Fitting a nanobody to a thioredoxin domain

How does a binder cover a surface that is oily in some places and charged in others? This site on a thioredoxin domain-containing protein from Bacteroidota mixes aromatic and aliphatic side chains with acids and bases. Burying a hydrophobic group generally pays, while burying a charge without a partner costs energy.

The target sequence: MVCLVQAQSVRKVKITELETVIKQSQRPLVINFWATYCKPCLEEMPGLVKAAEQYSKDSVQLILVSLDLEEDYPDKVNSFVKRFKVKGMLYWLDEYDADYFCPRVDSSWSGAIPASLFVNNKTGYRSFQERALTASQVQLQIATMLAPARSQQ

The starting binder, a 122-residue nanobody: QVQLQESGGGLVQAGGSLRLSCAVSGSTGNISVMDWYRQAPGKQRELVASLYNFVAPIYADSVKGRFTITRDNAKNTVYLQMNSLKPEDTAVYYCHAITANYGRRGLGESYWGQGTQVTVSS

In silico complex, binder last:
Amino acid sequence: MVCLVQAQSVRKVKITELETVIKQSQRPLVINFWATYCKPCLEEMPGLVKAAEQYSKDSVQLILVSLDLEEDYPDKVNSFVKRFKVKGMLYWLDEYDADYFCPRVDSSWSGAIPASLFVNNKTGYRSFQERALTASQVQLQIATMLAPARSQQ
Amino acid sequence: QVQLQESGGGLVQAGGSLRLSCAVSGSTGNISVMDWYRQAPGKQRELVASLYNFVAPIYADSVKGRFTITRDNAKNTVYLQMNSLKPEDTAVYYCHAITANYGRRGLGESYWGQGTQVTVSS
């Protein structure tokens, strides 16, 4: 009998809860917004996951946030997440109003996906990328996020 | 902007087959996903099959191996081939589409057909 330790199920979250997770994190975060209907999201996912996992020893936490419609949660979303083999945190955003939740993530966000947010609360690093990223681009963002704090100017 | 019209439902004996059709019209270029859902009396609507342009189809465990979803792009029509039908397959079957805009306002929009009844007698 194999017991699956890593959840393949995706937790429901409101934007206010997600904001708390981001604000209170003591770990550098890679947060990716995706949906099952988003071809470029699915194309970038293997490289994004692999790149983020290379930094797990640096305490980097990968968070995947599905923007799928309610009728696709939980069954369709969970079915897709199984393919990613992610050891990170998995959410489905239970919000219907993009004009409400998008600015709470980043004021520049048009609502387009894929989008990724890189946050390190210890250094104040924040980078929002409203575009698909290659594995090399994800690695660069994480390396920059982990770089020592800059000297004062 | 997208209209969906199901057809092909009806009464069939257990063990039989039916082929449902979903004709798609309107602004079809942005359709990312075509699905079939079903709803039996007194039950919640459940996913039956999903067809994407870029990954293999997905099937509910209860229909896997018996149902096949396909598309004819020339006719803008999605099909659900239902074989080895059982009384528990009795439901209204709905065609469903999601459009995707990956640009500036990229949240998907959902469209539903009116449904077609499938009744499987013992």

All structures and binding outcomes here are computed, not measured. Numbering runs sequentially along each chain, with no antibody scheme. Each trial makes one or two swaps in the template, the best binder so far.

Trial 1 makes Asp35Thr and Gly108Asn in the binding loops CDR1 and CDR3. Asp35 forms a salt bridge with target Lys76, and the Gly108 backbone hydrogen-bonds to target Tyr37. What verdict would you give the pair?

Result: Unfavourable; predicted binding goes down. The variant has no reliable placement on the target. Giving up the salt bridge may contribute, but either swap could be responsible.

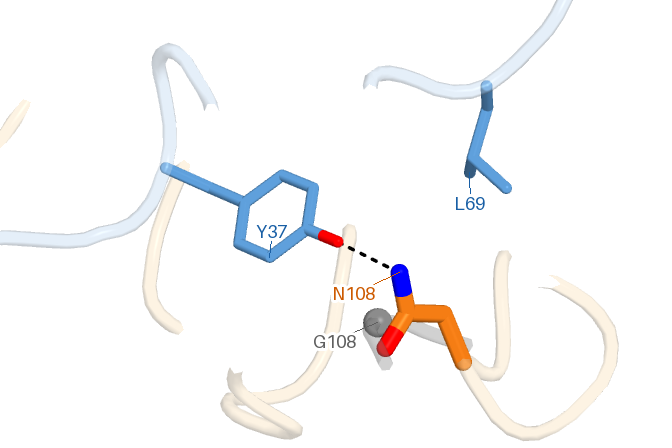
Gly108Asn beside target Tyr37 and Leu69, with the old side chain gray, the new one orange and target residues blue. Each close-up shows one of several predicted models, with close polar atoms joined by dashes; only those that persist from model to model count as bonds in the text.

Trial 2 combines Ala56Gly in CDR2 with Tyr102Glu in CDR3. Ala56 has no lasting contact, while Tyr102 rests against target Cys38 and Pro40. Is this variant worth synthesizing for tighter binding?

Result: Yes, the prediction improves, and it becomes the template. Gly56 grazes target Arg83, and Glu102 has no stable partner. Binder Phe54 gains target Tyr37 and binder Arg104 engages target Asp97 and Asp99, while binder Leu107 leaves target Leu67. The benefit may come from the loops resettling.

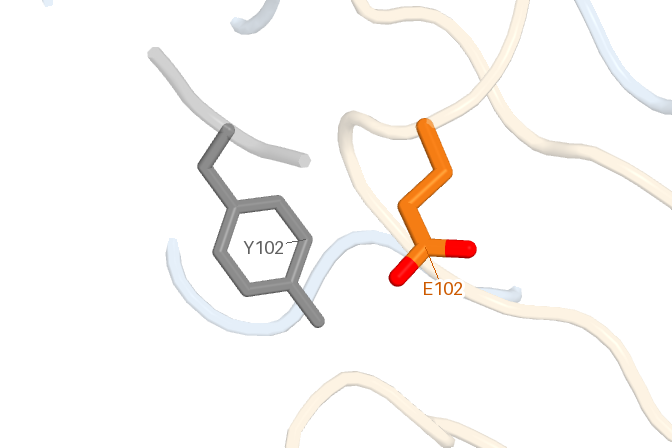
Tyr102Glu, with the old binder laid onto the new pose and no target residue close enough to draw.

Trial 3 makes Tyr52Phe and Arg105Lys. In CDR2, Tyr52 hydrogen-bonds to target Thr36 and lies against Phe80. In CDR3, Arg105 pairs with target Asp99, bonds to the target's Trp109 backbone and touches its neighbours. Does binding go up, go down or stay flat?

Result: Predicted binding goes far down, with no dependable bound structure. Both swaps look conservative, but losing tyrosine's hydroxyl or arginine's branched tip could cost hydrogen bonds.

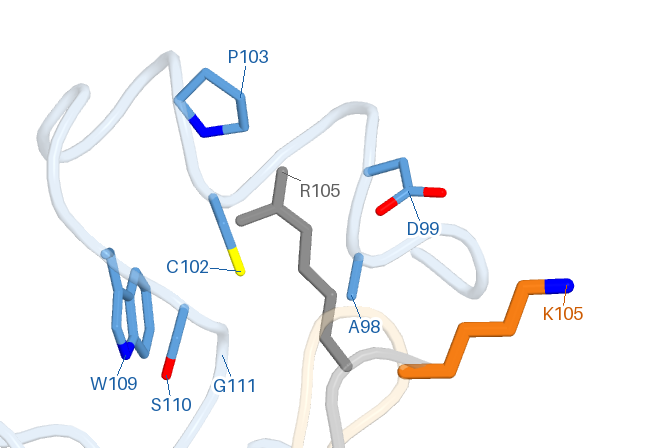
Arg105Lys among target residues including Asp99, Trp109 and Gly111.

Trial 4 tests Gly108Asn alone, where the glycine backbone still bonds to target Tyr37. Would this bind weaker than the template, or stronger?

Result: Much weaker, by prediction, and the binder's position becomes uncertain. Glycine may allow a close approach or backbone bend that a larger residue makes difficult.

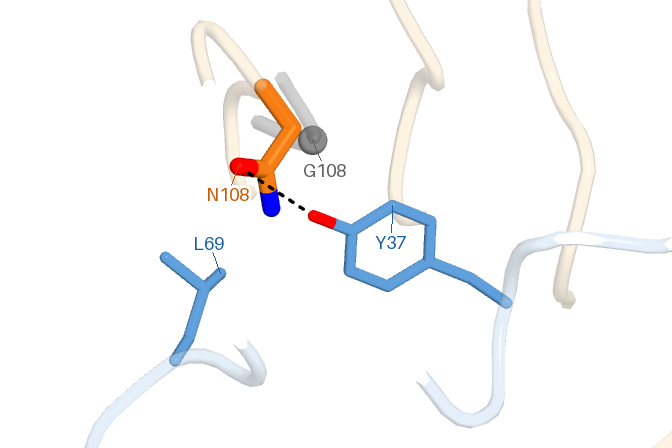
Gly108Asn near target Tyr37 and Leu69.

Trial 5 trims CDR3 with Arg104Ala and Arg105Gly. Both arginines form salt bridges with target Asp99, and Arg104 also reaches target Asp97. Would these swaps strengthen the grip?

Result: No, the modelled grip weakens. Ala104 holds nothing steadily, Gly105 only brushes target Ala112 and Ile113, and binder Leu107 loses target Ile113. Removing both positive charges beside an acidic patch is a plausible cause.

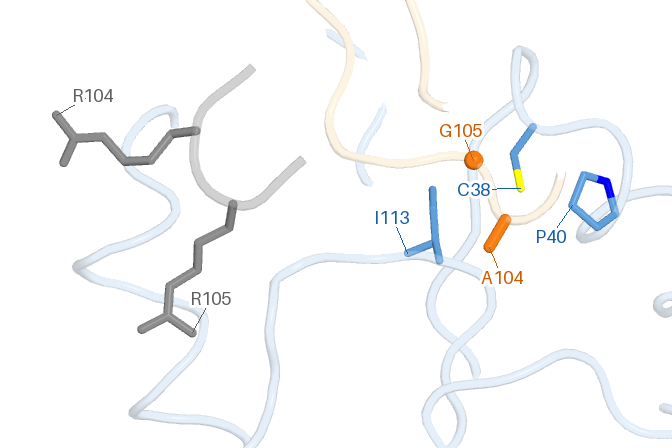
Arg104Ala and Arg105Gly with target Cys38, Pro40 and Ile113, the old binder laid onto the new pose.

Trial 6 pairs Tyr52Arg with the reversal Gly56Ala. Tyr52 sits against target Thr36 and Phe80, and Gly56 skims target Arg83. What is your verdict?

Result: Strongly unfavourable; computed binding drops, and no trustworthy arrangement emerges. Arginine may be a poor substitute for a ring near positively charged target Lys76, though the restored alanine could also matter.

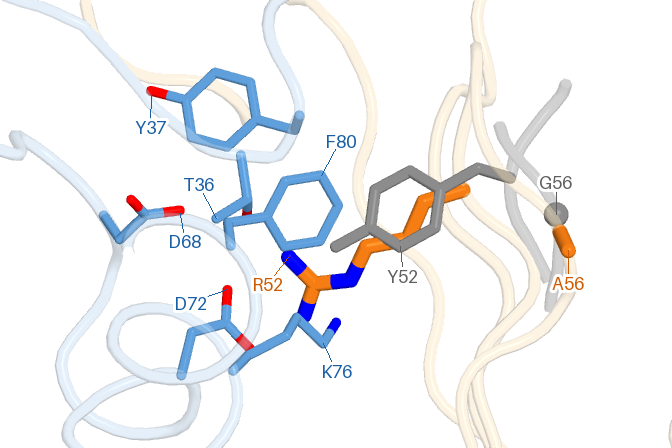
Tyr52Arg and Gly56Ala laid onto the earlier pose, near target Thr36, Lys76 and Phe80.

Trial 7 makes Ser50Ala in CDR2 and Ser110Asp in CDR3. Ser50 lightly touches target Lys76, and binder Ser110 hydrogen-bonds to target Glu71. Is this one worth making for a tighter hold?

Result: No, it is predicted to bind far worse. Its contacts cannot be read with confidence, but an aspartate beside target Glu71 would probably be repelled.

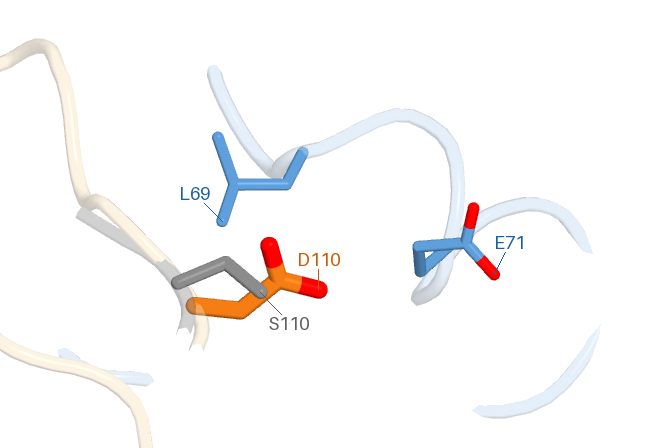
Ser110Asp beside target Leu69 and Glu71.

Trial 8 moves a negative charge along CDR3 with Gly108Asp and Glu109Ala. Gly108 bonds through its backbone to target Tyr37, and Glu109 just reaches target Leu69. Up, down or flat for binding?

Result: Down sharply in the prediction. Asp108 hydrogen-bonds to and presses against target Tyr37, and Ala109 still grazes Leu69. However, binder Arg104 loses its bridge to target Asp97, and binder Leu107 slips off target Ile113. A side chain at 108 may gain local contact at the expense of the surrounding loop.

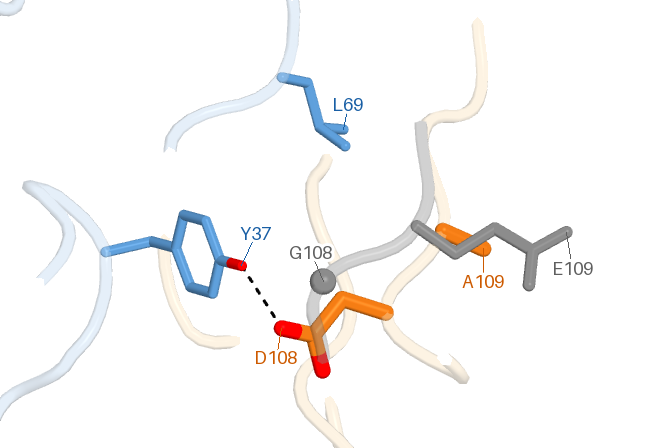
Gly108Asp and Glu109Ala with target Tyr37 and Leu69.

Trial 9 makes Ala100Met and the reversal Glu102Tyr, both in CDR3. Ala100 makes faint contact with target Tyr37, and Glu102 has no regular partner. Weaker or stronger?

Result: Much weaker, as modelled. Met100 reaches target Cys38, but Tyr102 finds no lasting contact. Binder Gly106 gains a backbone hydrogen bond with target Gly111, while binder Arg104 loses both salt bridges. The loop seems to shift unhelpfully, though neither swap can be singled out.

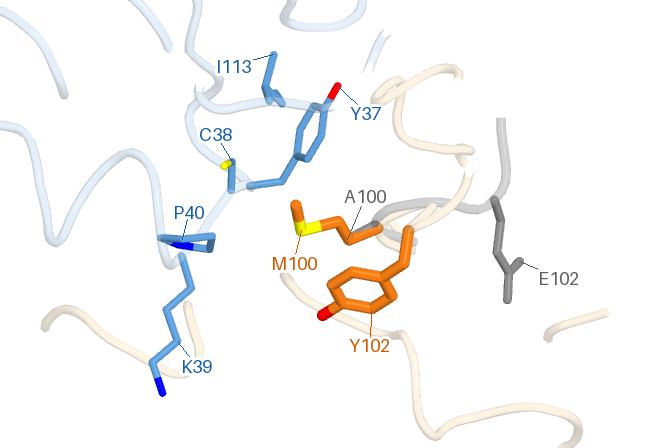
Ala100Met and Glu102Tyr near target Tyr37, Cys38, Pro40 and Ile113.

Trial 10 makes Leu107Asp in CDR3, where the leucine leans on target Ile113. Would that strengthen the grip?

Result: No, the predicted grip weakens greatly, leaving no convincing bound position. The target is largely hydrophobic here, so aspartate would probably shed water with little compensation.

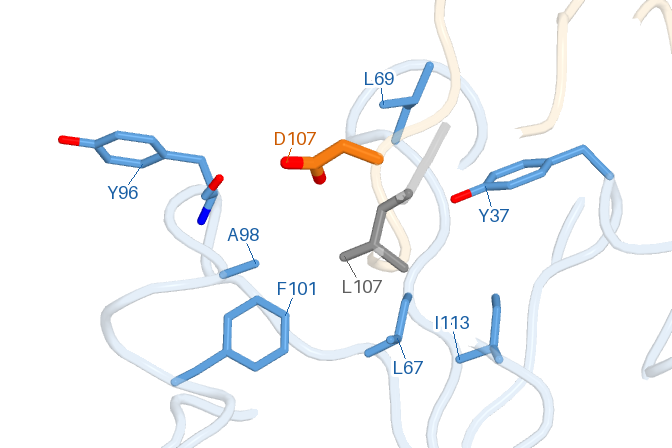
Leu107Asp among target residues including Leu67, Leu69, Phe101 and Ile113.

Trial 11 enlarges two CDR2 residues with Ser50Arg and Phe54Tyr. Ser50 brushes target Lys76, while Phe54 nestles against target Tyr37, Lys39 and Leu42. How would you judge these swaps?

Result: Unfavourable; predicted binding falls steeply, and the fit is unresolved. Arginine may crowd or repel target Lys76, or the added hydroxyl may suit its nonpolar surroundings poorly.

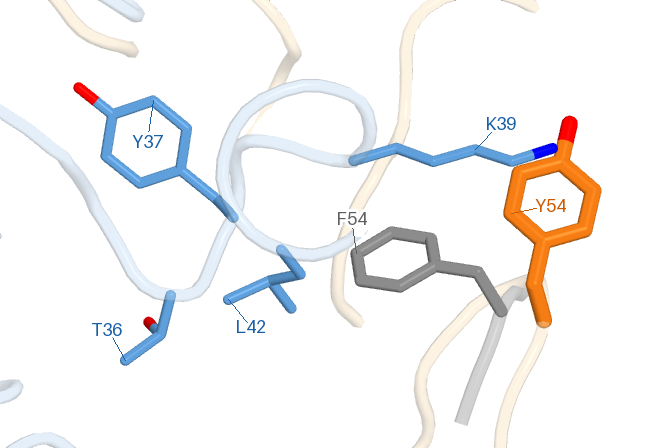
Phe54Tyr laid onto the earlier pose, with target Thr36, Tyr37, Lys39 and Leu42.

Trial 12 adds rings through Asn53Phe and Ala100Phe. Asn53 in CDR2 has no persistent contact, and Ala100 only grazes target Tyr37. Is the variant worth synthesizing for tighter binding?

Result: Yes, it is predicted to bind better and becomes the template. Phe100 spans target Tyr37, Cys38 and Ile113, and binder Glu102 now meets target Pro40. Phe53 has no steady partner, so Phe100 is the likelier contributor, though it is not tested alone. Its flat ring may fit where flexible methionine does not. Binder Arg104 loses its salt bridges here too, so their loss alone seems unlikely to explain trial 9.

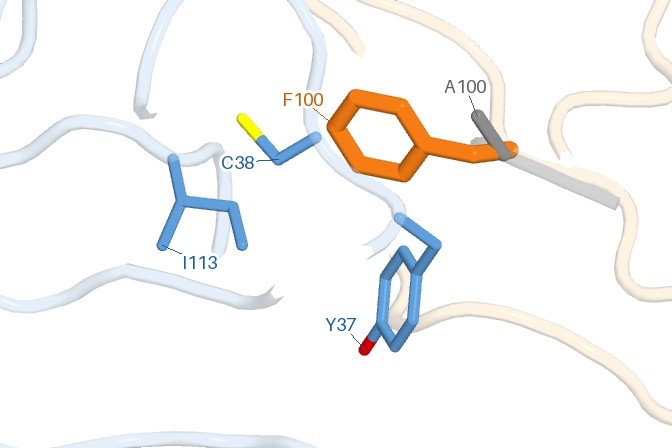
Ala100Phe with target Tyr37, Cys38 and Ile113.

Trial 13 adds a methyl group to CDR3 with Gly103Ala. The glycine lightly touches target Ala112. Is binding up, down or flat?

Result: Far down in the computation. Ala103 keeps no stable contact, a change too small to explain the drop. The loop may need glycine's backbone freedom.

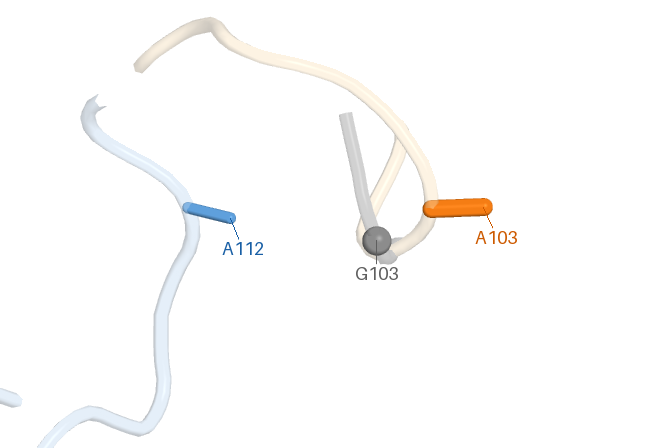
Gly103Ala near target Ala112.

Trial 14 makes Ser110Gly, replacing the binder serine that hydrogen-bonds to target Glu71. Would it bind weaker than the template, or stronger?

Result: Stronger, by prediction, and this becomes the template. Gly110 only skims target Leu69 and Glu71, so contacts do not explain the gain. Extra room or flexibility may help, which would also fit the poor showing of the variant carrying aspartate here.

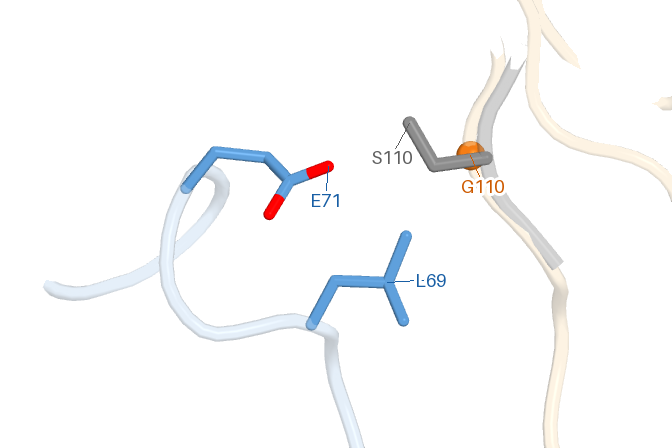
Ser110Gly beside target Leu69 and Glu71.

Trial 15 makes His96Tyr and Phe100Ile in CDR3. His96 touches and hydrogen-bonds to target Glu71, and Phe100 covers target Tyr37, Cys38 and Ile113. Would the pair tighten the grip?

Result: No, the computed grip weakens. Binder Tyr96 touches Glu71 without the hydrogen bond, and Ile100 keeps only target Tyr37. The binder's own framework Tyr37 loses its bond to target Asp72, and binder Phe54 leaves target Tyr37. These losses apparently outweigh the contacts binder Arg105 regains with target Ala98, Trp109 and Gly111.

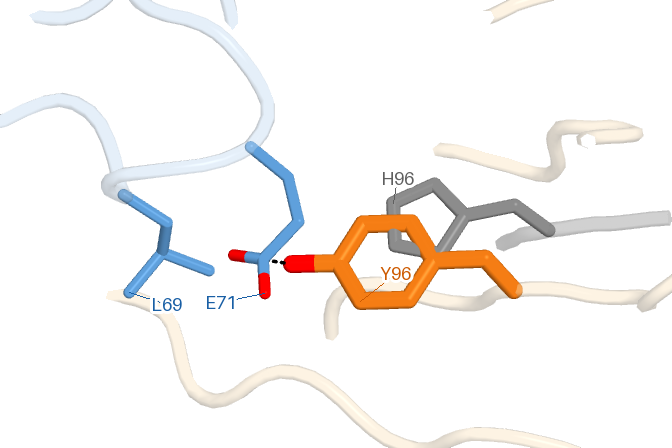
His96Tyr with target Leu69 and Glu71.

Trial 16 makes Arg105Gly alone. In this template, the arginine's only steady contact is a salt bridge with target Asp99. What verdict would you give?

Result: Favourable; predicted binding goes up, and the swap is kept. Gly105 has no lasting partner, but binder Phe100 gains target Pro40 and binder Leu107 settles against target Ile113. A freer loop may seat these hydrophobic groups better. Trial 5 also removes Arg104, lacks Phe100 and starts from a better-connected Arg105, any of which could explain its opposite outcome.

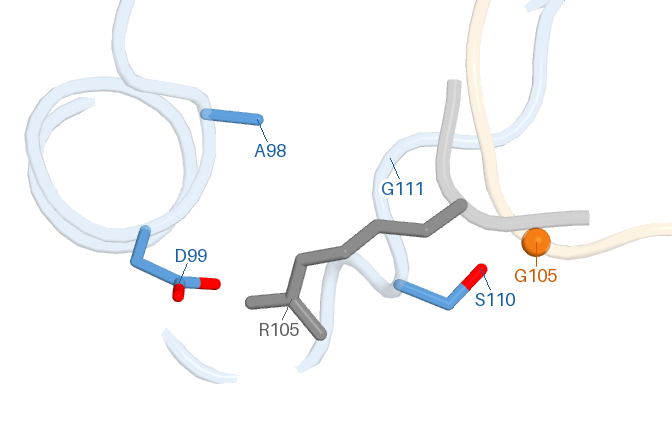
Arg105Gly near target Ala98, Asp99, Ser110 and Gly111.

The best design overall is this one: QVQLQESGGGLVQAGGSLRLSCAVSGSTGNISVMDWYRQAPGKQRELVASLYFFVGPIYADSVKGRFTITRDNAKNTVYLQMNSLKPEDTAVYYCHAITFNEGRGGLGEGYWGQGTQVTVSS

It carries Asn53Phe, Ala56Gly, Ala100Phe, Tyr102Glu, Arg105Gly and Ser110Gly. Its predicted binding is far better than the starting binder's, and its interface is modelled with confidence.

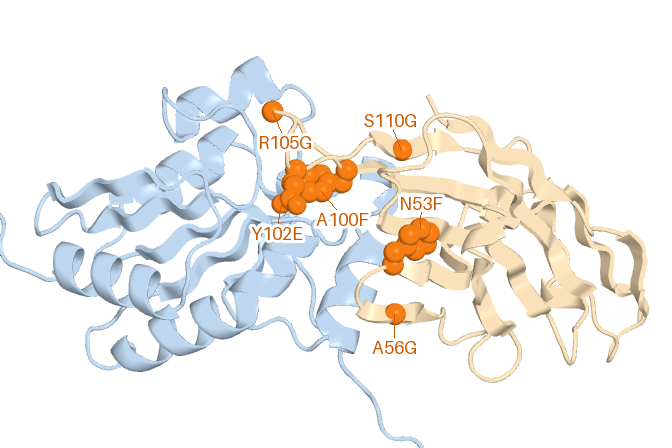
The final complex, with the target pale blue, the binder pale orange and side chains that differ from the start as orange spheres.

For this target, the predictions favour a hydrophobic cover around its Tyr37, supplied by binder Val33, Phe54, Ile98 and an aromatic ring at 100, with binder Leu107 against target Leu67 and Ile113. Binder Tyr52 links target Thr36 and Phe80, while binder Val55 and Ile58 cover the helix bearing target Phe84. Polar partners complete the interface: binder Asp35 for target Lys76, binder His96 for target Glu71, and binder Tyr37 for target Asp72. Much of this rests on modelled contacts and paired swaps, so individual contributions remain uncertain.

Single swaps give the clearest guidance, favouring glycine at binder positions 103, 108 and 110, and at 105 in the final loop. The predictions argue against an acid at 107 and, less directly, against an acid at 110 or replacing Tyr52. They also suggest that a salt bridge can be worth giving up when the hydrophobic side chains fit better without it.